# Fitting a minibinder to a GCN5-related acetyltransferase

How does a small protein grip a surface that mixes backbone hydrogen-bonding groups, greasy side chains and scattered charges? Each polar group it covers needs a replacement for lost water, and each nonpolar patch needs a partner of suitable shape. This site on a GCN5-related N-acetyltransferase from Actinomycetes poses that problem with a valine-rich strand beside an alanine-rich helix.

Target sequence: MADHREVVVVRWPGQTASVEDGLAALLAAYHLRTEAEKGEAVAEASDLPDRYRAEITDPWTAFAADAVLVALQGDTAVGCLVVTAPSEGRSEIKRLWTDPVFRGRGVASALLGAAFAHAAENGVETVRLSVWEWRSDAIALYERLGFTVTKSWEERKQLVCMHRAVRVVTATR

Starting binder, 71 residues: RRRDRDDSFIYIDRGYRPEDRSDRDRVVYQVTYIRFYTDDRGRRVRERKTIKIELPRDDSRLTLRRILAYL

Here is the predicted structure of the unmutated complex.
């Protein structure tokens, strides 16, 4: 049996619908928190802008070209992220969220490590992301994982753009 | 944070396909996963492994719960 303390990362959609309910909850929490941080808080997920609600209610369509990764501890979905389809040797990581109850257990690091493995298997040379400048804990995590700040590709001034080379250690390690 | 147990995880990227077999009483799946951990020397290690999961044909639905039970 899997240890409750060990994080398992799976690619969605997968073999079970129970992951989908957990994914929806994680995406809802991500968007609700982000909107609140921007001063645009809403009471519940059904009040989010349509573009974000679409991700929550129909992630299959919203992320059809992307890889969605879900972290599990036991049967519980505790975090997620999205890796975009490769373009010109680059992929972007979006929607990284970890359940606050499960903070400090390496969930975000596991999701990012799985994202790097996924990117390497798909011929990606560079992983990029943008992150709101006030999310200092996330930025610190990205720096510890080898991301560096780079020239912005975002029109929104408060987004910090970061990148990291994808490095595949040979399978014999 | 310490570099031992809290930094290990398993990534299951795919591999949930039944194998064709002449024995029709069971369905066999190959599941490939990668285990990430820090070894005794502080190095990050990744180990790719494949396991076989055999289920009765009349109860052969492979779920994430069943996969996790083998790990």

All structures and binding outcomes here come from computational prediction, not measurement.

At the start, the binder's first strand pairs with the target's strand, with backbone hydrogen bonds from binder Ile10 and Ile12. Each round makes changes to the current lead, meaning the best binder so far.

## Round 1

Q: What does Phe9→Asp + Leu68→Met do to the starting design?

A: It is predicted to destabilize the complex severely, and no reliable pose emerges. Binder Phe9, on the first strand, normally rests against target Val7, Ala110, Gly113 and Ala114. A short, charged aspartate probably makes a poor substitute for a ring on that nonpolar patch, although the change in the binder's helix at position 68 could contribute.

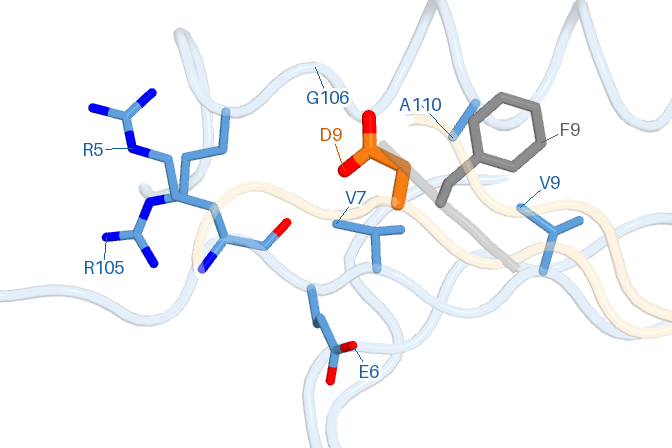
Phe9→Asp near target Val7, Val9 and Ala110, with the old side chain gray, the new one orange and target residues blue. Throughout, dashed lines are the polar contacts of just the one model drawn; the text goes by what most predictions agree on, which may be fewer bonds.

## Round 2

Q: How does Phe9→Asn + Arg48→Asn fare?

A: It scores far below the current lead, again without a dependable pose. Asparagine is neutral but still lacks phenylalanine's broad nonpolar face. Replacing binder Arg48, on the third strand, also removes the salt-bridge partner of target Glu121, so either loss may matter.

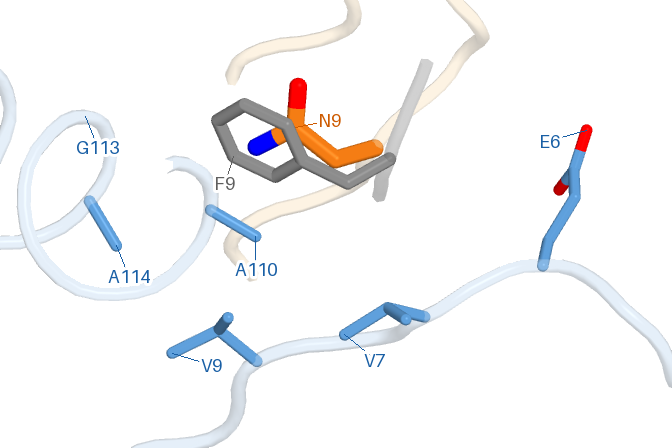
Phe9→Asn beside target Val7, Ala110, Gly113 and Ala114.

## Round 3

Q: What follows from Arg46→Tyr + Leu68→Arg?

A: A large destabilization is predicted. On the binder's third strand, Tyr46 gains packing against target Val168 and a backbone hydrogen bond with target Val169. However, binder Arg68 only grazes target Val8, where leucine sits snugly. The pose shifts, and binder Ile10, Ile12 and Leu64 lose packing on the target's strand. The new contacts apparently cannot repay those losses.

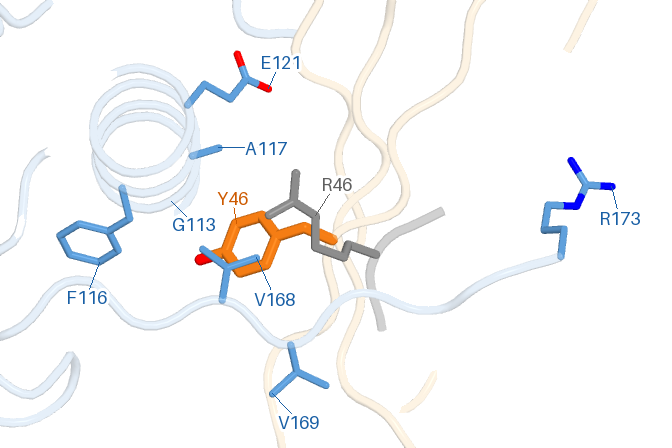
Arg46→Tyr with target Ala117, Glu121, Val168 and Val169.

## Round 4

Q: Where does Phe9→Leu + Ile34→Val land?

A: Far below the current lead, with no trustworthy placement on the target. Binder Ile34, on the second strand, only brushes target Glu121, so suspicion falls on position 9. Leucine is nonpolar too, suggesting that the patch needs the ring's size or flatness, though no round changes Phe9 alone.

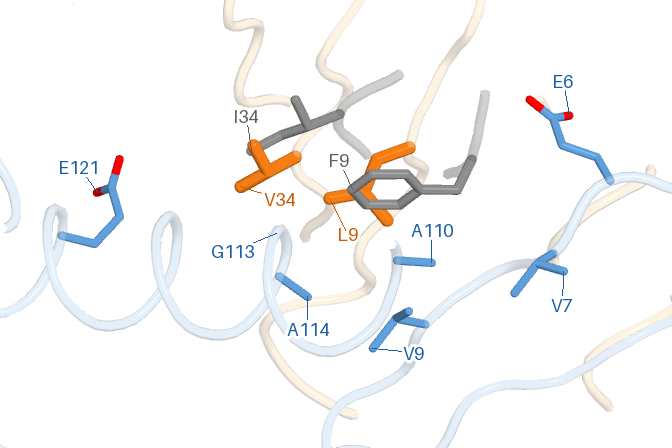
Phe9→Leu + Ile34→Val with target Val7, Ala110, Ala114 and Glu121.

## Round 5

Q: What is the effect of Ser8→Asn + Arg14→Tyr?

A: The pair is predicted to destabilize the complex. Binder loop position 8 stays marginal. On the first strand, Tyr14 removes a positive charge near target Arg11 and packs against target Val10 and Gly14. That looks attractive, but the pose moves: binder Ile12 loses target Val10, and binder Tyr11 trades target Ala117 for His118. The ring may gain its contacts at its neighbours' expense.

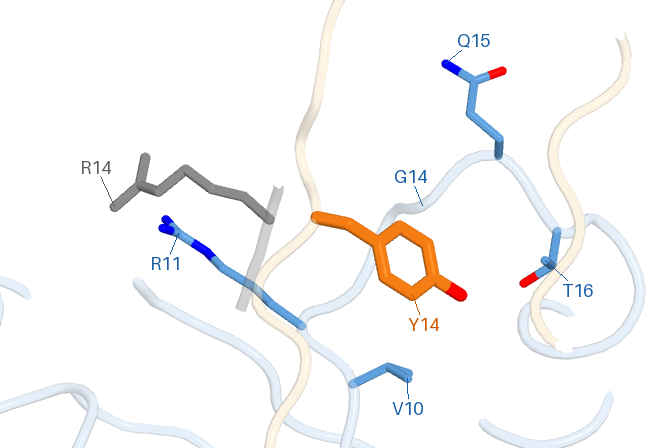
Arg14→Tyr near target Val10, Arg11 and Gly14.

## Round 6

Q: How does Tyr11→His + Leu68→Ala compare with the current lead?

A: It scores below it. Binder His11, on the first strand, keeps target Val9 and Ala114 but loses Leu69 and Ala117, plausibly because a smaller, more polar ring covers them poorly. Binder Ala68 reaches target Val8 and Leu72 in a shifted pose, while binder Arg65 exchanges its salt bridge with target Asp75 for a hydrogen bond to that residue's backbone. Either change could be responsible.

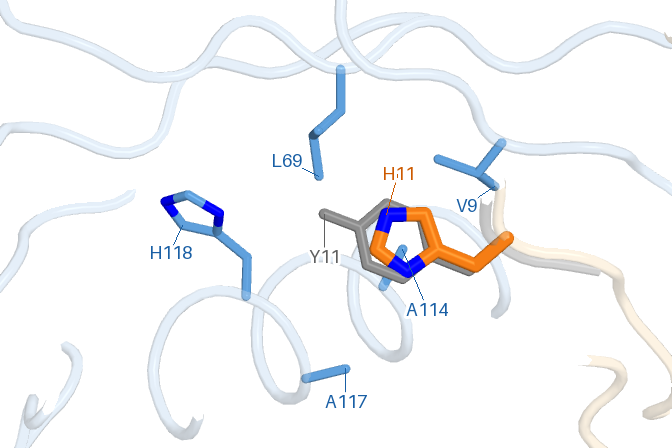
Tyr11→His among target Val9, Leu69, Ala114 and Ala117.

## Round 7

Q: What happens with Glu47→Gln + Leu64→Phe?

A: The complex is predicted to be less stable. In the binder's helix, Leu64 touches target Val10, Thr16 and Leu72, whereas phenylalanine retains only Val10. The rigid ring may be too bulky here. Binder position 47, on the third strand, loses just a faint contact with target Arg173.

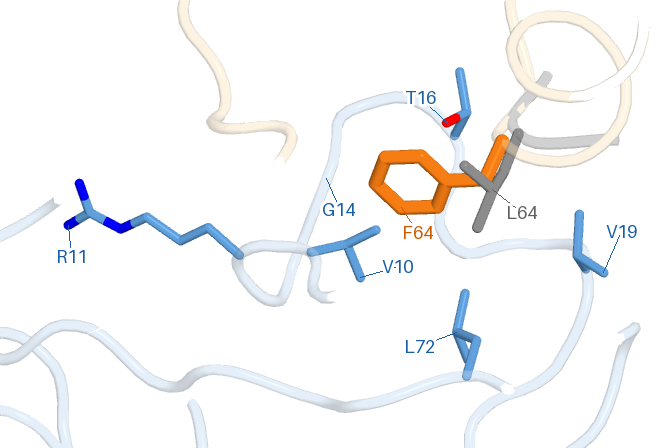
Leu64→Phe beside target Val10, Thr16 and Leu72.

## Round 8

Q: What comes of Gly15→Val + Leu64→Val?

A: This pair is predicted to stabilize the complex, and the variant becomes the current lead. Binder Val64 keeps only target Leu72, and binder Val15 makes no lasting contact. Elsewhere, binder Tyr11 gains target Arg11 and binder Thr63 gains target Thr16, while binder Ile10 loses target Val8. These contacts do not clearly explain the gain. Valine may steady the first strand better than flexible glycine, or a smaller residue 64 may let the helix settle.

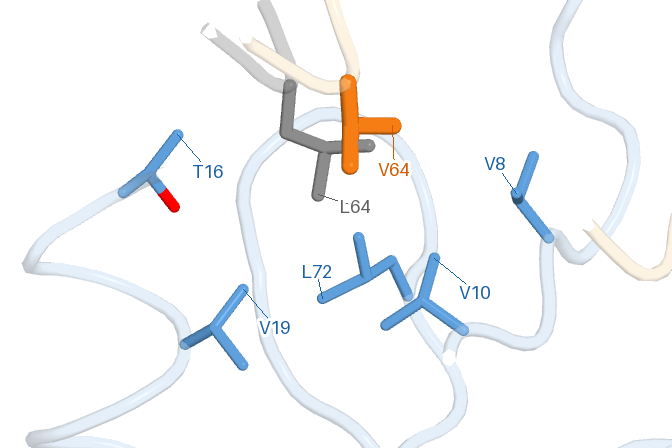
Leu64→Val with target Val10, Thr16 and Leu72.

## Round 9

Q: How does the current lead respond to Arg48→Met + Leu68→Met?

A: Predicted stability is about the same, so neither change is kept. Binder Met48 gives up the salt bridge with target Glu121, which therefore seems dispensable. Binder Met68 covers target Val8 as leucine does, a tolerance that points to the loss of Phe9 as the trouble in round 1.

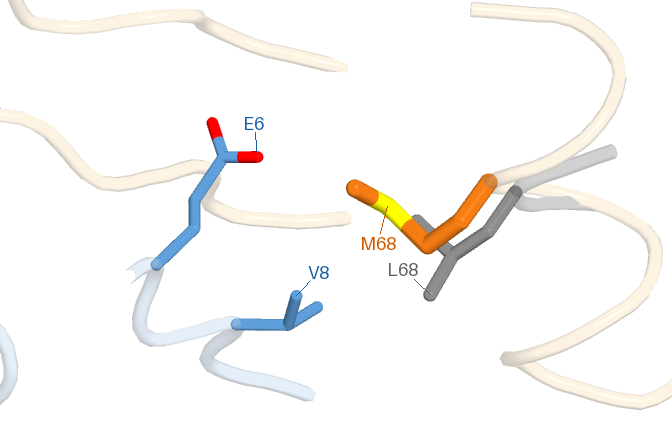
Leu68→Met next to target Glu6 and Val8.

## Round 10

Q: What does Arg2→Thr + Arg61→Asp do?

A: It scores roughly level with the current lead, which stays. Both positions lie in binder loops, and position 2 has no regular target partner. Asp61 loses arginine's hydrogen bond to the backbone of target Gln15, suggesting that this bond adds little.

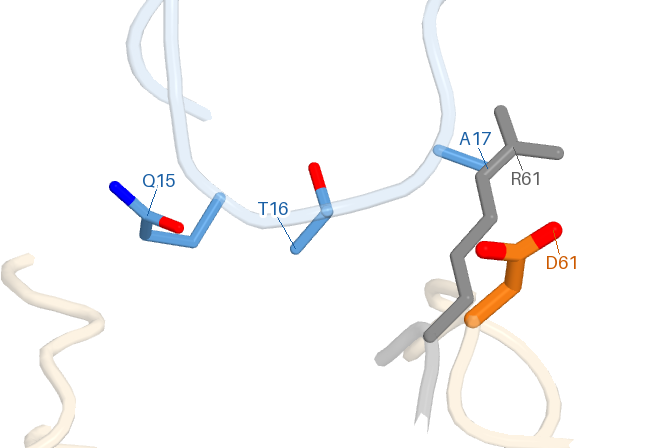
Arg61→Asp near target Gln15, Thr16 and Ala17.

## Round 11

Q: Where does Tyr11→Phe + Arg46→Glu land?

A: It scores above the current lead, and both changes are carried forward. Without the hydroxyl, binder Phe11 keeps target Val9, Arg11 and Ala114 and adds Leu69, consistent with a patch that prefers a wholly nonpolar ring. Binder Asp13 gains a salt bridge and a backbone hydrogen bond with target Arg11, and binder Phe36 meets target Gly113, although binder Arg35 loses its bridge to target Glu6. Binder Glu46 has no persistent contact but could act indirectly, so the credit belongs to the pair.

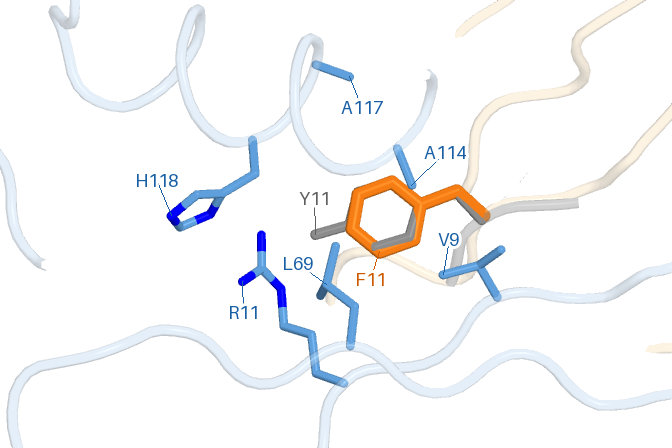
Tyr11→Phe among target Val9, Arg11, Leu69 and Ala114.

## Round 12

Q: How does Arg14→Met + Arg65→Leu fare?

A: It is predicted to destabilize the complex greatly. In the binder's helix, Leu65 cannot replace arginine's salt bridge and merely skims target Gly74 and Asp75. Binder position 14 has no stable contact before or after, yet its neighbour Asp13 loses its salt bridge and hydrogen bond to target Arg11. Losing these polar links probably outweighs binder Phe11's new contact with target His118.

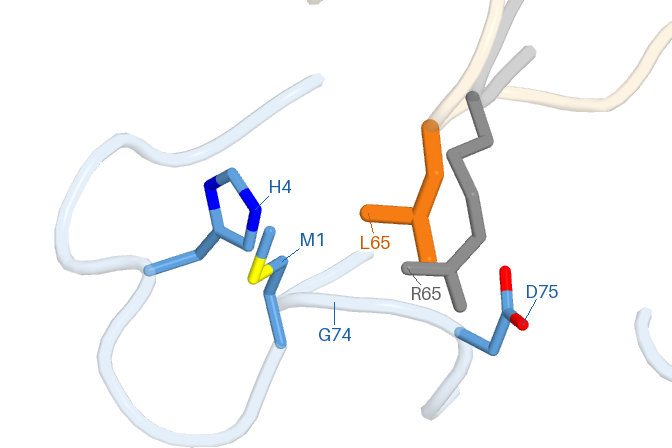
Arg65→Leu beside target Gly74 and Asp75.

## Round 13

Q: What is the effect of Pro18→Phe + Val28→Ile?

A: Predicted stability hardly moves, and the current lead stands. Binder positions 18, in a loop, and 28, on the second strand, do not engage the target in either version, so the added bulk presumably has nothing there to cover.

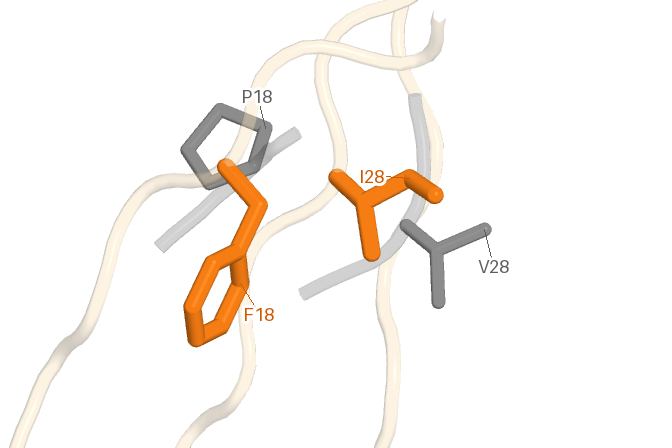
Pro18→Phe + Val28→Ile, with no target residue near enough to draw.

## Round 14

Q: What happens with Asp6→Arg + Gln30→Leu?

A: The variant scores about even with the current lead and is set aside. Binder loop residue Asp6 lightly touches target Arg105, and arginine loses that contact at no evident cost. Binder position 30, on the second strand, remains outside the interface.

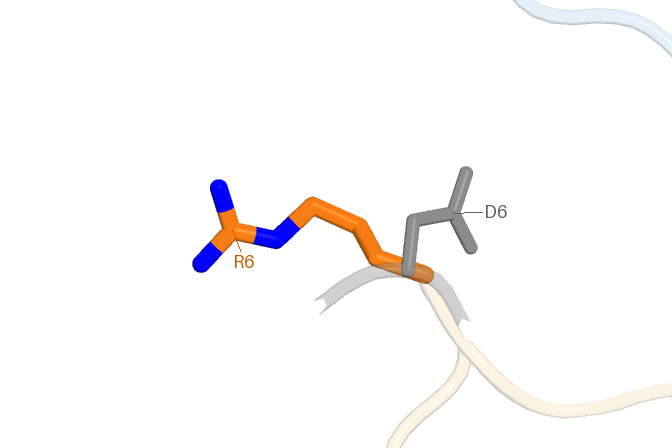
Asp6→Arg, with no target residue within drawing range.

## Round 15

Q: How does Val28→Ile + Arg44→Pro compare?

A: It scores much like the current lead and is not adopted. Neither binder position holds a target contact, including 44 on the third strand. Binder Ser8 and Arg35 gain polar links to target Glu6, and binder Val15 meets target Gln15, a reminder that extra contacts need not improve a prediction.

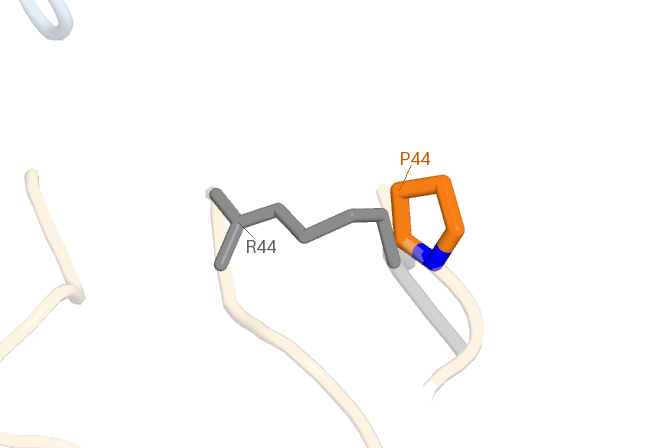
Arg44→Pro, with no target residue close enough to show.

## Round 16

Q: What follows from Arg1→Glu + Arg3→His?

A: The complex is predicted to be about as stable as before, so the current lead remains. These residues in the binder's N-terminal loop have no sustained target contact, which probably explains why their charge matters little.

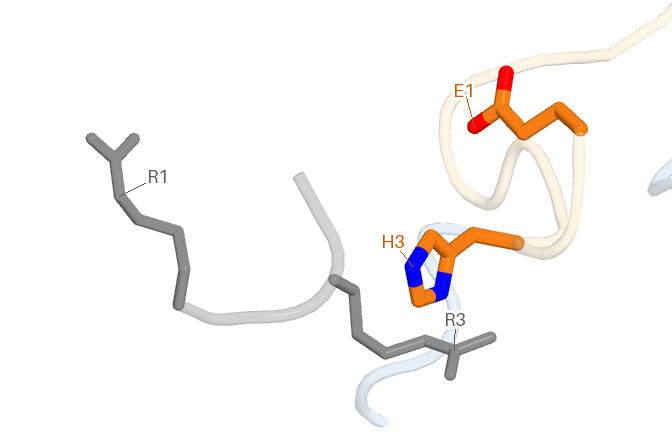
Arg1→Glu + Arg3→His, with the old binder laid onto the new pose and no target residue near enough to draw.

## What this target wants

The best design comes from round 11 and carries Tyr11→Phe + Gly15→Val + Arg46→Glu + Leu64→Val. It scores far above the start, with a confidently predicted interface.

Final binder: RRRDRDDSFIFIDRVYRPEDRSDRDRVVYQVTYIRFYTDDRGRRVEERKTIKIELPRDDSRLTVRRILAYL

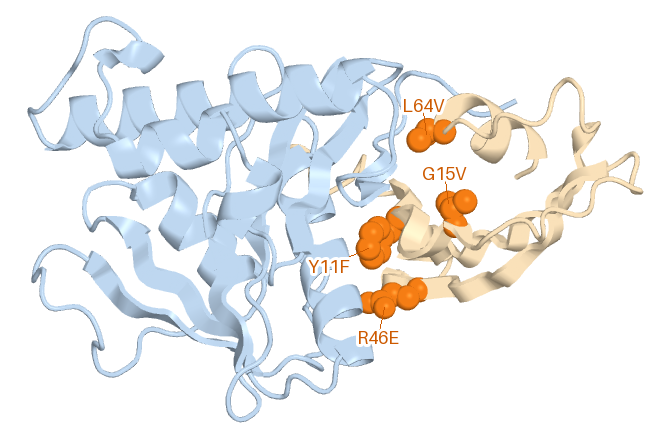
The whole final complex, with the target pale blue, the binder pale orange and side chains that differ from the start as orange spheres.

The predictions favor a binder strand whose Ile10 and Ile12 pair through the backbone with the target's Val7 to Val9 stretch. Aromatic side chains cover the adjoining nonpolar surface: binder Phe9 against target Val7, Val9, Ala110 and Gly113, and binder Phe11 against target Val9, Arg11, Leu69 and Ala114. Binder Phe36 adds packing on target Gly113.

In the binder's helix, they favor a compact nonpolar residue at 64 against target Leu72, and leucine or methionine at 68 against target Val8. The charge pairs that appear worth keeping join binder Asp13 to target Arg11 and binder Arg65 to target Asp75.

Because the changes come in pairs, lessons about single positions remain inferences. With that caution, the predictions argue against removing the binder's ring at 9, placing histidine at 11, using a bulky ring at 64, putting arginine or alanine at 68, or replacing Arg14 and Arg65 with nonpolar residues. They also disfavor new peripheral contacts that cost packing along the paired strands.